# Design review: a minibinder for an aromatic-ring-hydroxylating dioxygenase

The starting design is a helical minibinder of 90 residues that lies against its target mainly through its second helix. The target is an aromatic-ring-hydroxylating dioxygenase from Actinomycetes, possibly a single domain of it. All structures and effects on binding described here are computed, and none has been measured.

Target sequence: MPASTSSISSARQIENLIARYSHLVDEGDFAEFGALFENAEFVSGEVSLRGGKAIEDLISSMLVVHDDGTLRTRHITTNILIEVNEDDDSAEARSYYNILQAVPGLLPLQMVAGGRYRDRFERREGTWSFARREVTIDFTGDTRYHLKTPQDA

Starting design: SAEERLHAKIREVLVAGKKAHKRVMKLAKLSAGGAYREELEAADNVRRPHVTRLYYFLWYLTNIAKPTPGNREMIRLRKKFLGKVARDDQ

At the center of the interface, binder W59 hydrogen-bonds to target S44 and nestles among V47, M62, I137 and L147. On one side, binder Y55, L58 and T62 cover the target stretch from E46 to L49, and K79 reaches over from helix 3 to pair with E46. On the other, binder R53, Y56, F57 and Y60 meet the target's C-terminal tail, from K148 to A153. Each design makes replacements in the template, meaning the best design so far, and is compared with it.

## N63->Q

N63->Q may render the binder less potent than the template at binding the target. Binder N63, on helix 2, rests against target I137, whereas the glutamine only grazes I137 and G45. The longer side chain keeps the amide but seems to sit less snugly in this setting. The template stays as it is.

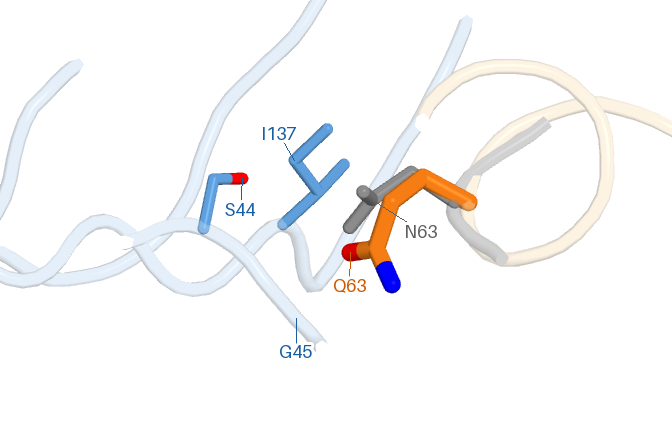
Binder N63->Q beside target S44, G45 and I137, with the old side chain in gray, the new one in orange and target residues in blue. These views use one predicted model apiece and draw its polar contacts as dashes; a bond that most other predictions lack is treated as absent in the text.

## F57->R

On this prediction, F57->R would make binding weaker. Binder F57 lies against target P150. Arginine keeps that contact and adds hydrogen bonds to the backbone of P150 and A153, but binder R53 loses its own bond to A153. The two arginines may compete for the tail, and an aromatic face probably suits the proline ring better. F57 is kept.

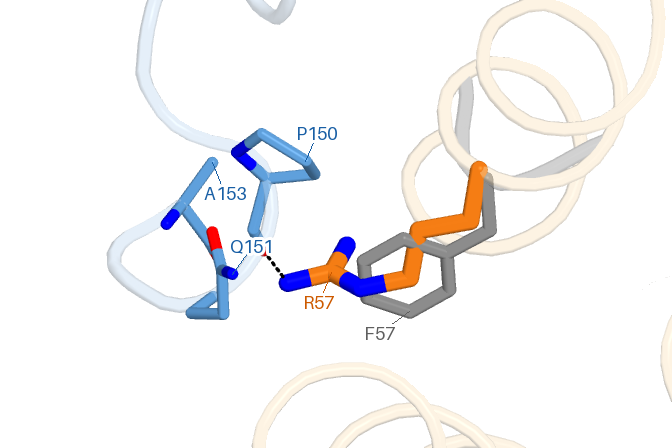
Binder F57->R with target P150, Q151 and A153.

## F57->W, Y60->V and T62->N

Grafting F57->W, Y60->V and T62->N onto the template is predicted to loosen its grip greatly. In the template, binder F57 and Y60 both touch target P150, while T62 lies against E46 and hydrogen-bonds to its backbone. The variant has no reliable placement, so its contacts cannot be read. Disturbing both flanks of helix 2 may be too much, but no single replacement can be blamed, and none is kept.

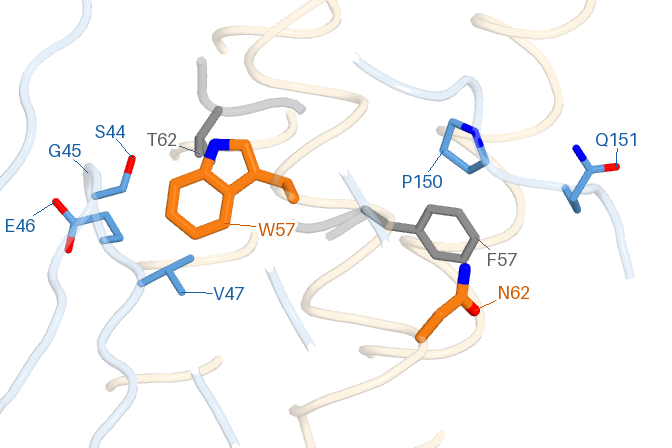
Binder F57->W and T62->N with target S44 to V47, P150 and Q151.

## K9->G, L58->I and K79->M

The modelled grip of the K9->G, L58->I and K79->M variant loosens. Binder position 9, on helix 1, only brushes target Q151 either way. The clearer changes gather at target E46: binder I58 keeps V47 but leaves E46, uncharged M79 cannot form the salt bridge, and T62 no longer rests against it. Uncovering E46 is a plausible cause, though glycine could also destabilize helix 1. The template is unchanged.

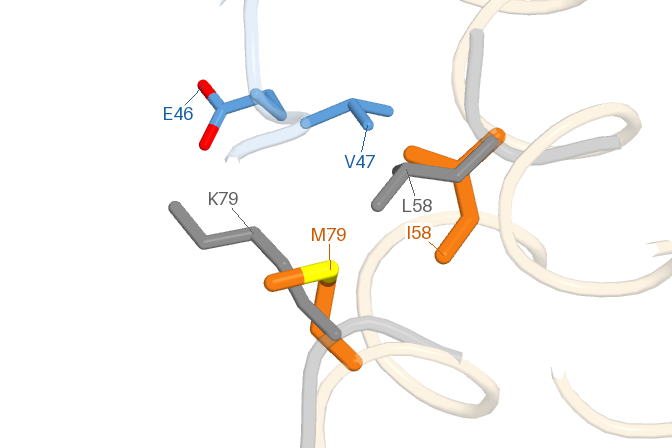
Binder L58->I and K79->M with target E46 and V47.

## T52->G

The T52->G variant is predicted to leave the binder far better able to bind the target. Binder T52, on helix 2, presses against target D57, while glycine makes only glancing contact with D57, L58 and S61. The gains appear a turn away, where binder R48 forms a salt bridge with target E56 and lies against K53, despite their like charges.

Removing the branched side chain probably lets helix 2 settle more closely against the target's helix. That apparently outweighs the contacts lost between binder Y55 and target V47, Y56 and P150, and I64 and L147. This design becomes the template.

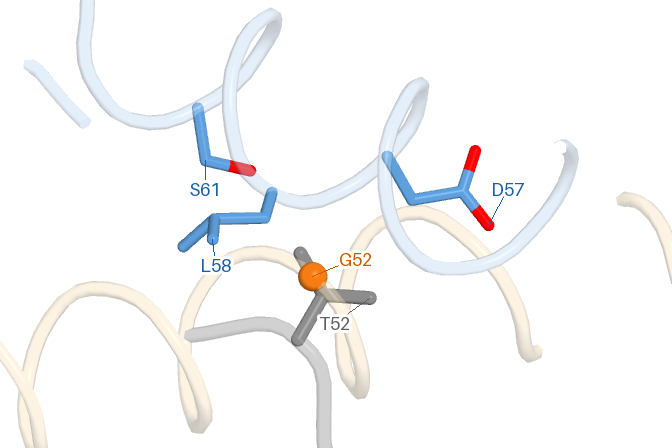
Binder T52->G with target D57, L58 and S61.

## D44->N, R48->Y and R53->T

Together, D44->N, R48->Y and R53->T may render the binder much less potent at binding the target. Binder position 44 has no lasting contact in either form. R48 pairs with target E56 and D57 in this template, and tyrosine gives up both acids, touching only K53. Binder T53 keeps its backbone's hydrogen bond to target S61 but loses the bond to A153. Either polar loss could account for the decline, and the design is set aside.

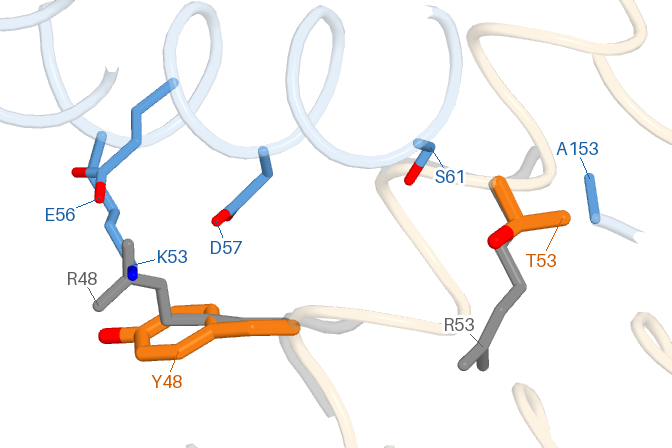
Binder R48->Y and R53->T with target K53, E56, D57, S61 and A153.

## R53->Q

On this prediction, R53->Q would make binding about the same. Glutamine preserves the binder's hydrogen bonds to target S61 and the A153 backbone, and binder Y56 gains side-chain contact with target K148. A long hydrogen-bond donor therefore seems sufficient here, even without a charge. With no clear gain, R53 stays.

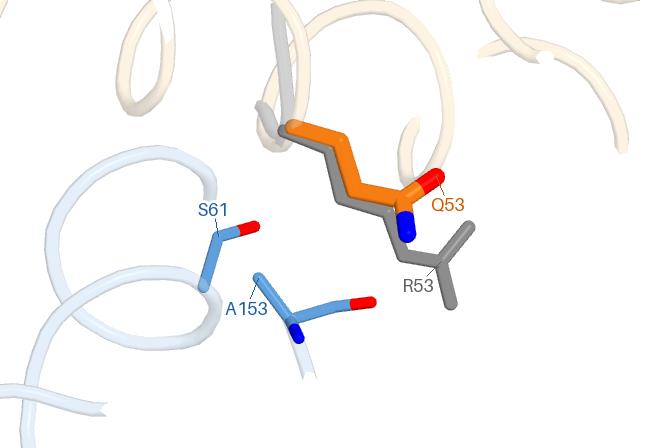
Binder R53->Q with target S61 and A153.

## G52->T, R53->K and T62->S

Grafting G52->T, R53->K and T62->S onto the template is expected to loosen its grip. Binder T52 again meets target D57, and R48 moves off target K53. The lysine at binder position 53 touches A153 but lacks the hydrogen bonds to it and to S61. Binder S62 does bond to the target's E46 backbone, and N63 to S44, without making up the difference. The result fits a preference for glycine at 52 but does not isolate it. Nothing is carried forward.

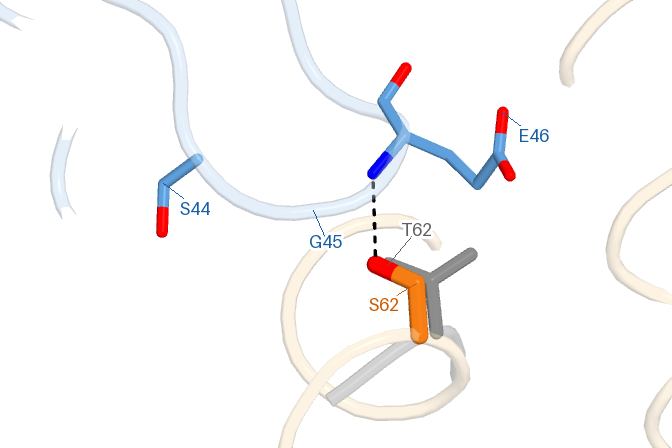
Binder T62->S with target S44, G45 and E46.

## L6->A, R48->Y and I75->V

The predicted grip of the L6->A, R48->Y and I75->V variant loosens sharply. In the template, binder L6 on helix 1 touches target P150, R48 pairs with E56 and D57, and I75 on helix 3 has no regular target contact. The variant cannot be placed with confidence. R48->Y has now appeared in two much poorer designs, which makes it a suspect, although shrinking L6 or I75 may also matter. The template stands.

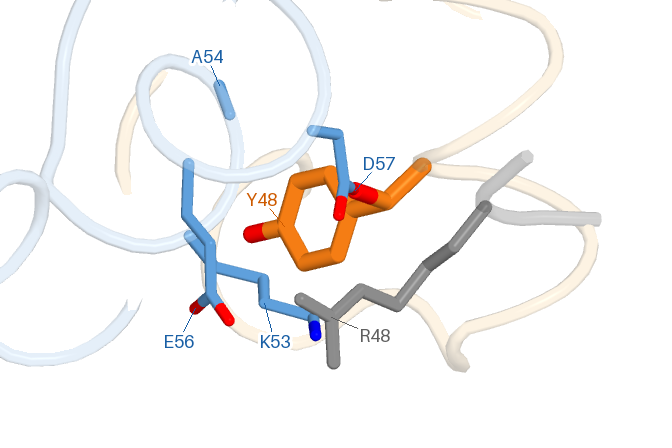
Binder R48->Y with target K53, A54, E56 and D57.

## A16->K, A35->K and Y36->N

The A16->K, A35->K and Y36->N variant is thought to leave the binder about as able to bind the target. Binder position 16 lies on helix 1 and the other two in a loop, and none engages the target before or after. Binder T62 picks up a hydrogen bond to the target's E46 backbone, with no evident benefit. These replacements are not adopted.

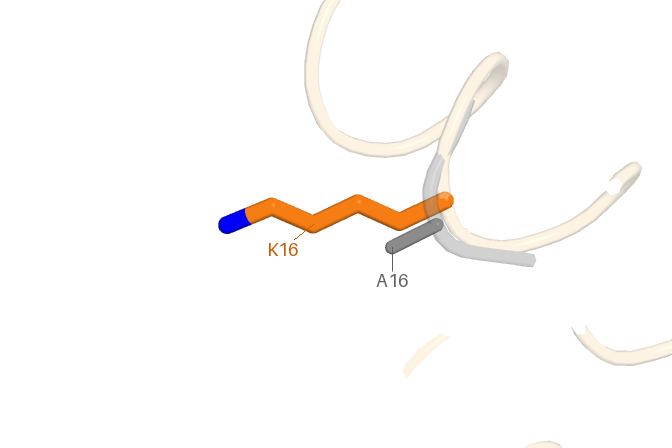
Binder A16->K, with no target residue close enough to be drawn.

## R5->K

R5->K may leave the binder about as potent as the template. Both basic side chains, on helix 1, merely skim target Q151, so the exchange alters little. A new hydrogen bond from the backbone of binder A2 to Q151 does not shift the outcome. R5 remains.

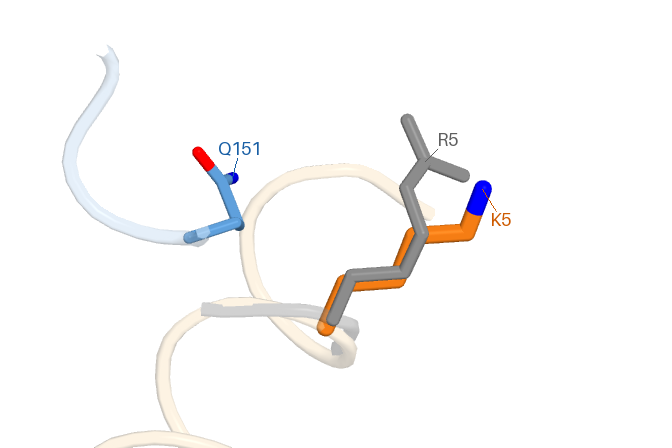
Binder R5->K with target Q151.

## R53->T, Y56->N and Y60->L

On this prediction, R53->T, Y56->N and Y60->L would make binding far weaker. In the template, binder Y56 spans target S61, M62 and A153 and hydrogen-bonds to the K148 backbone, while R53 holds A153 and Y60 covers P150. No dependable pose emerges for the variant. Smaller side chains at all these positions probably leave the target's tail unsupported, though their separate effects are unknown. The design is dropped.

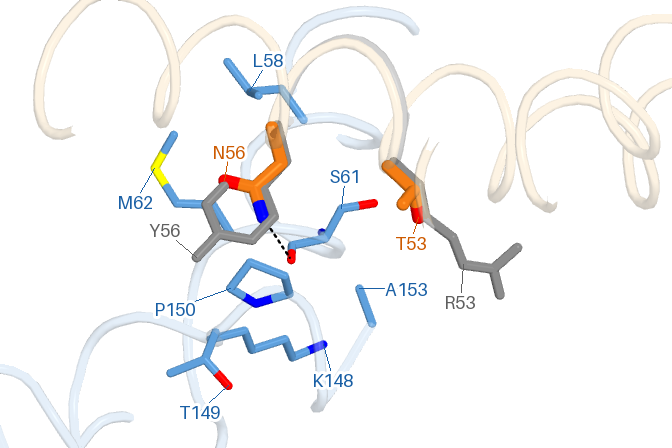
Binder Y56->N and R53->T with target L58, S61, M62, K148, T149, P150 and A153.

## N63->Q with G52 in place

Grafting N63->Q onto the present template leaves its predicted grip essentially unchanged. This time the glutamine rests against target I137 as asparagine does, and the backbone of binder A2 bonds to target Q151. The same replacement was unfavorable with threonine at 52, so its fit may depend on how helix 2 is seated. N63 is retained.

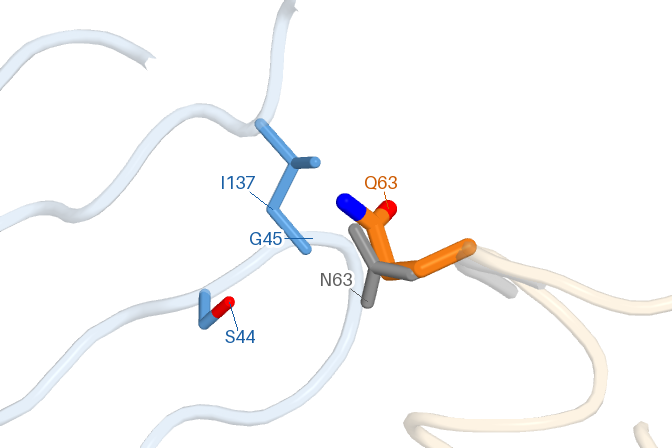
Binder N63->Q with target S44, G45 and I137.

## D44->Y

The modelled grip of the D44->Y variant neither tightens nor loosens appreciably. Binder position 44, on helix 2, makes no persistent target contact as an acid or as an aromatic ring, and seems to lie outside the working interface. The template keeps D44.

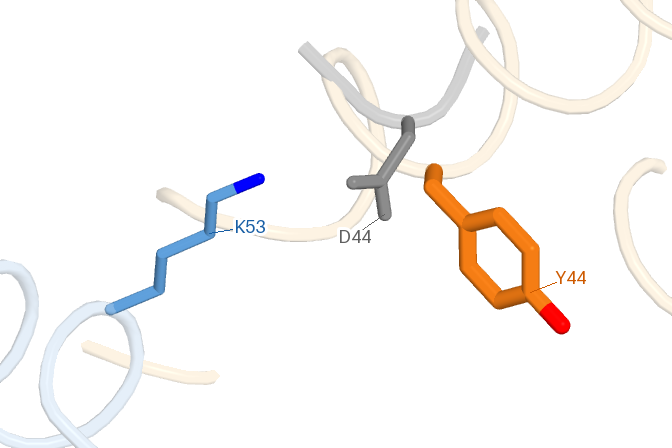
Binder D44->Y with target K53.

## L6->F, D44->E and W59->R

The L6->F, D44->E and W59->R variant is expected to leave the binder much less able to bind the target. Its placement is too uncertain to yield contacts. In the template, binder L6 touches target P150, D44 is free of the target, and W59 fills the pocket lined by V47, M62, I137 and L147. Putting a charge in that nonpolar pocket is the likeliest cause, although the larger residue at 6 may contribute. None is kept.

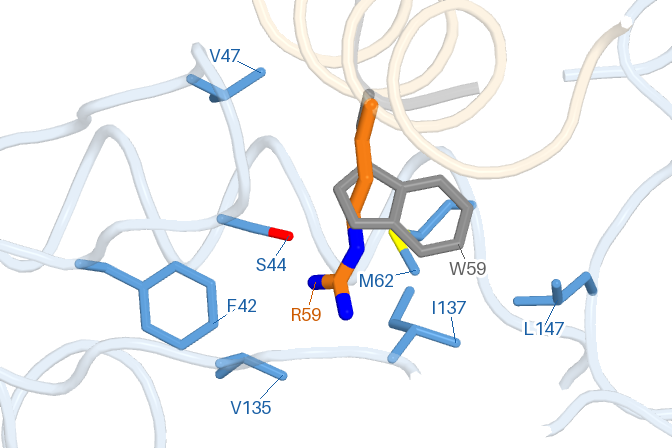
Binder W59->R with target F42, S44, V47, M62, V135, I137 and L147.

## K9->R, Y36->N and N63->Y

K9->R, Y36->N and N63->Y may render the binder more potent than the template at binding the target. Binder K9 only rests against target Q151, whereas arginine also lies against P150 and hydrogen-bonds to the backbone of P150 and A153. Binder Y63 keeps the contact with target I137 and extends to G45, bonding to its backbone. Elsewhere, the backbone of binder R5 bonds to Q151, and F57 reaches A153.

Binder position 36 remains away from the target, and Y36->N already appeared in a neutral design. The gain therefore probably comes from R9, Y63 or both, each able to reach exposed target backbone. All three replacements are carried forward.

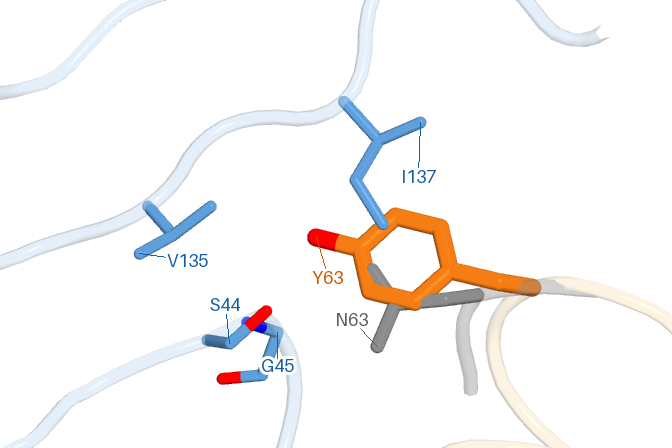
Binder N63->Y with target S44, G45, V135 and I137.

## The best design

The best design carries T52->G, K9->R, Y36->N and N63->Y. It is predicted to bind far better than the starting design, and its interface is modelled with confidence.

Final sequence: SAEERLHARIREVLVAGKKAHKRVMKLAKLSAGGANREELEAADNVRRPHVGRLYYFLWYLTYIAKPTPGNREMIRLRKKFLGKVARDDQ

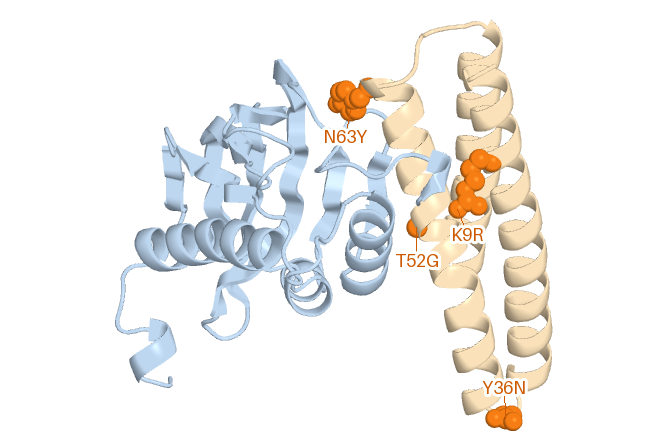
The final complex, with the target in pale blue, the binder in pale orange and side chains that differ from the start as orange spheres.

## What this target wants from a binder

The predictions favor minimal bulk at binder position 52, facing the target's helix near D57. Glycine there gives the only gain traced to a single replacement. Nearby, they favor arginine at 48 to pair with target E56 and D57, and tryptophan at 59 to fill the nonpolar pocket and bond to S44, although those positions were only varied alongside others.

At the target's tail, the favored arrangement is aromatic binder residues at 56, 57 and 60, leucine at 6, and long hydrogen-bond donors: arginine at 9, and arginine or glutamine at 53. Along the target's G45 to L49 stretch, it is binder Y55, L58, T62 and Y63, with K79 opposite E46. Binder positions 16, 35, 36 and 44 appear tolerant, and position 5 accepts lysine.

The predictions argue against arginine at binder position 57. Less directly, they also argue against restoring bulk at 52, removing the charge at 48 or 79, placing a charge at 59, or shrinking the side chains that hold the target's tail.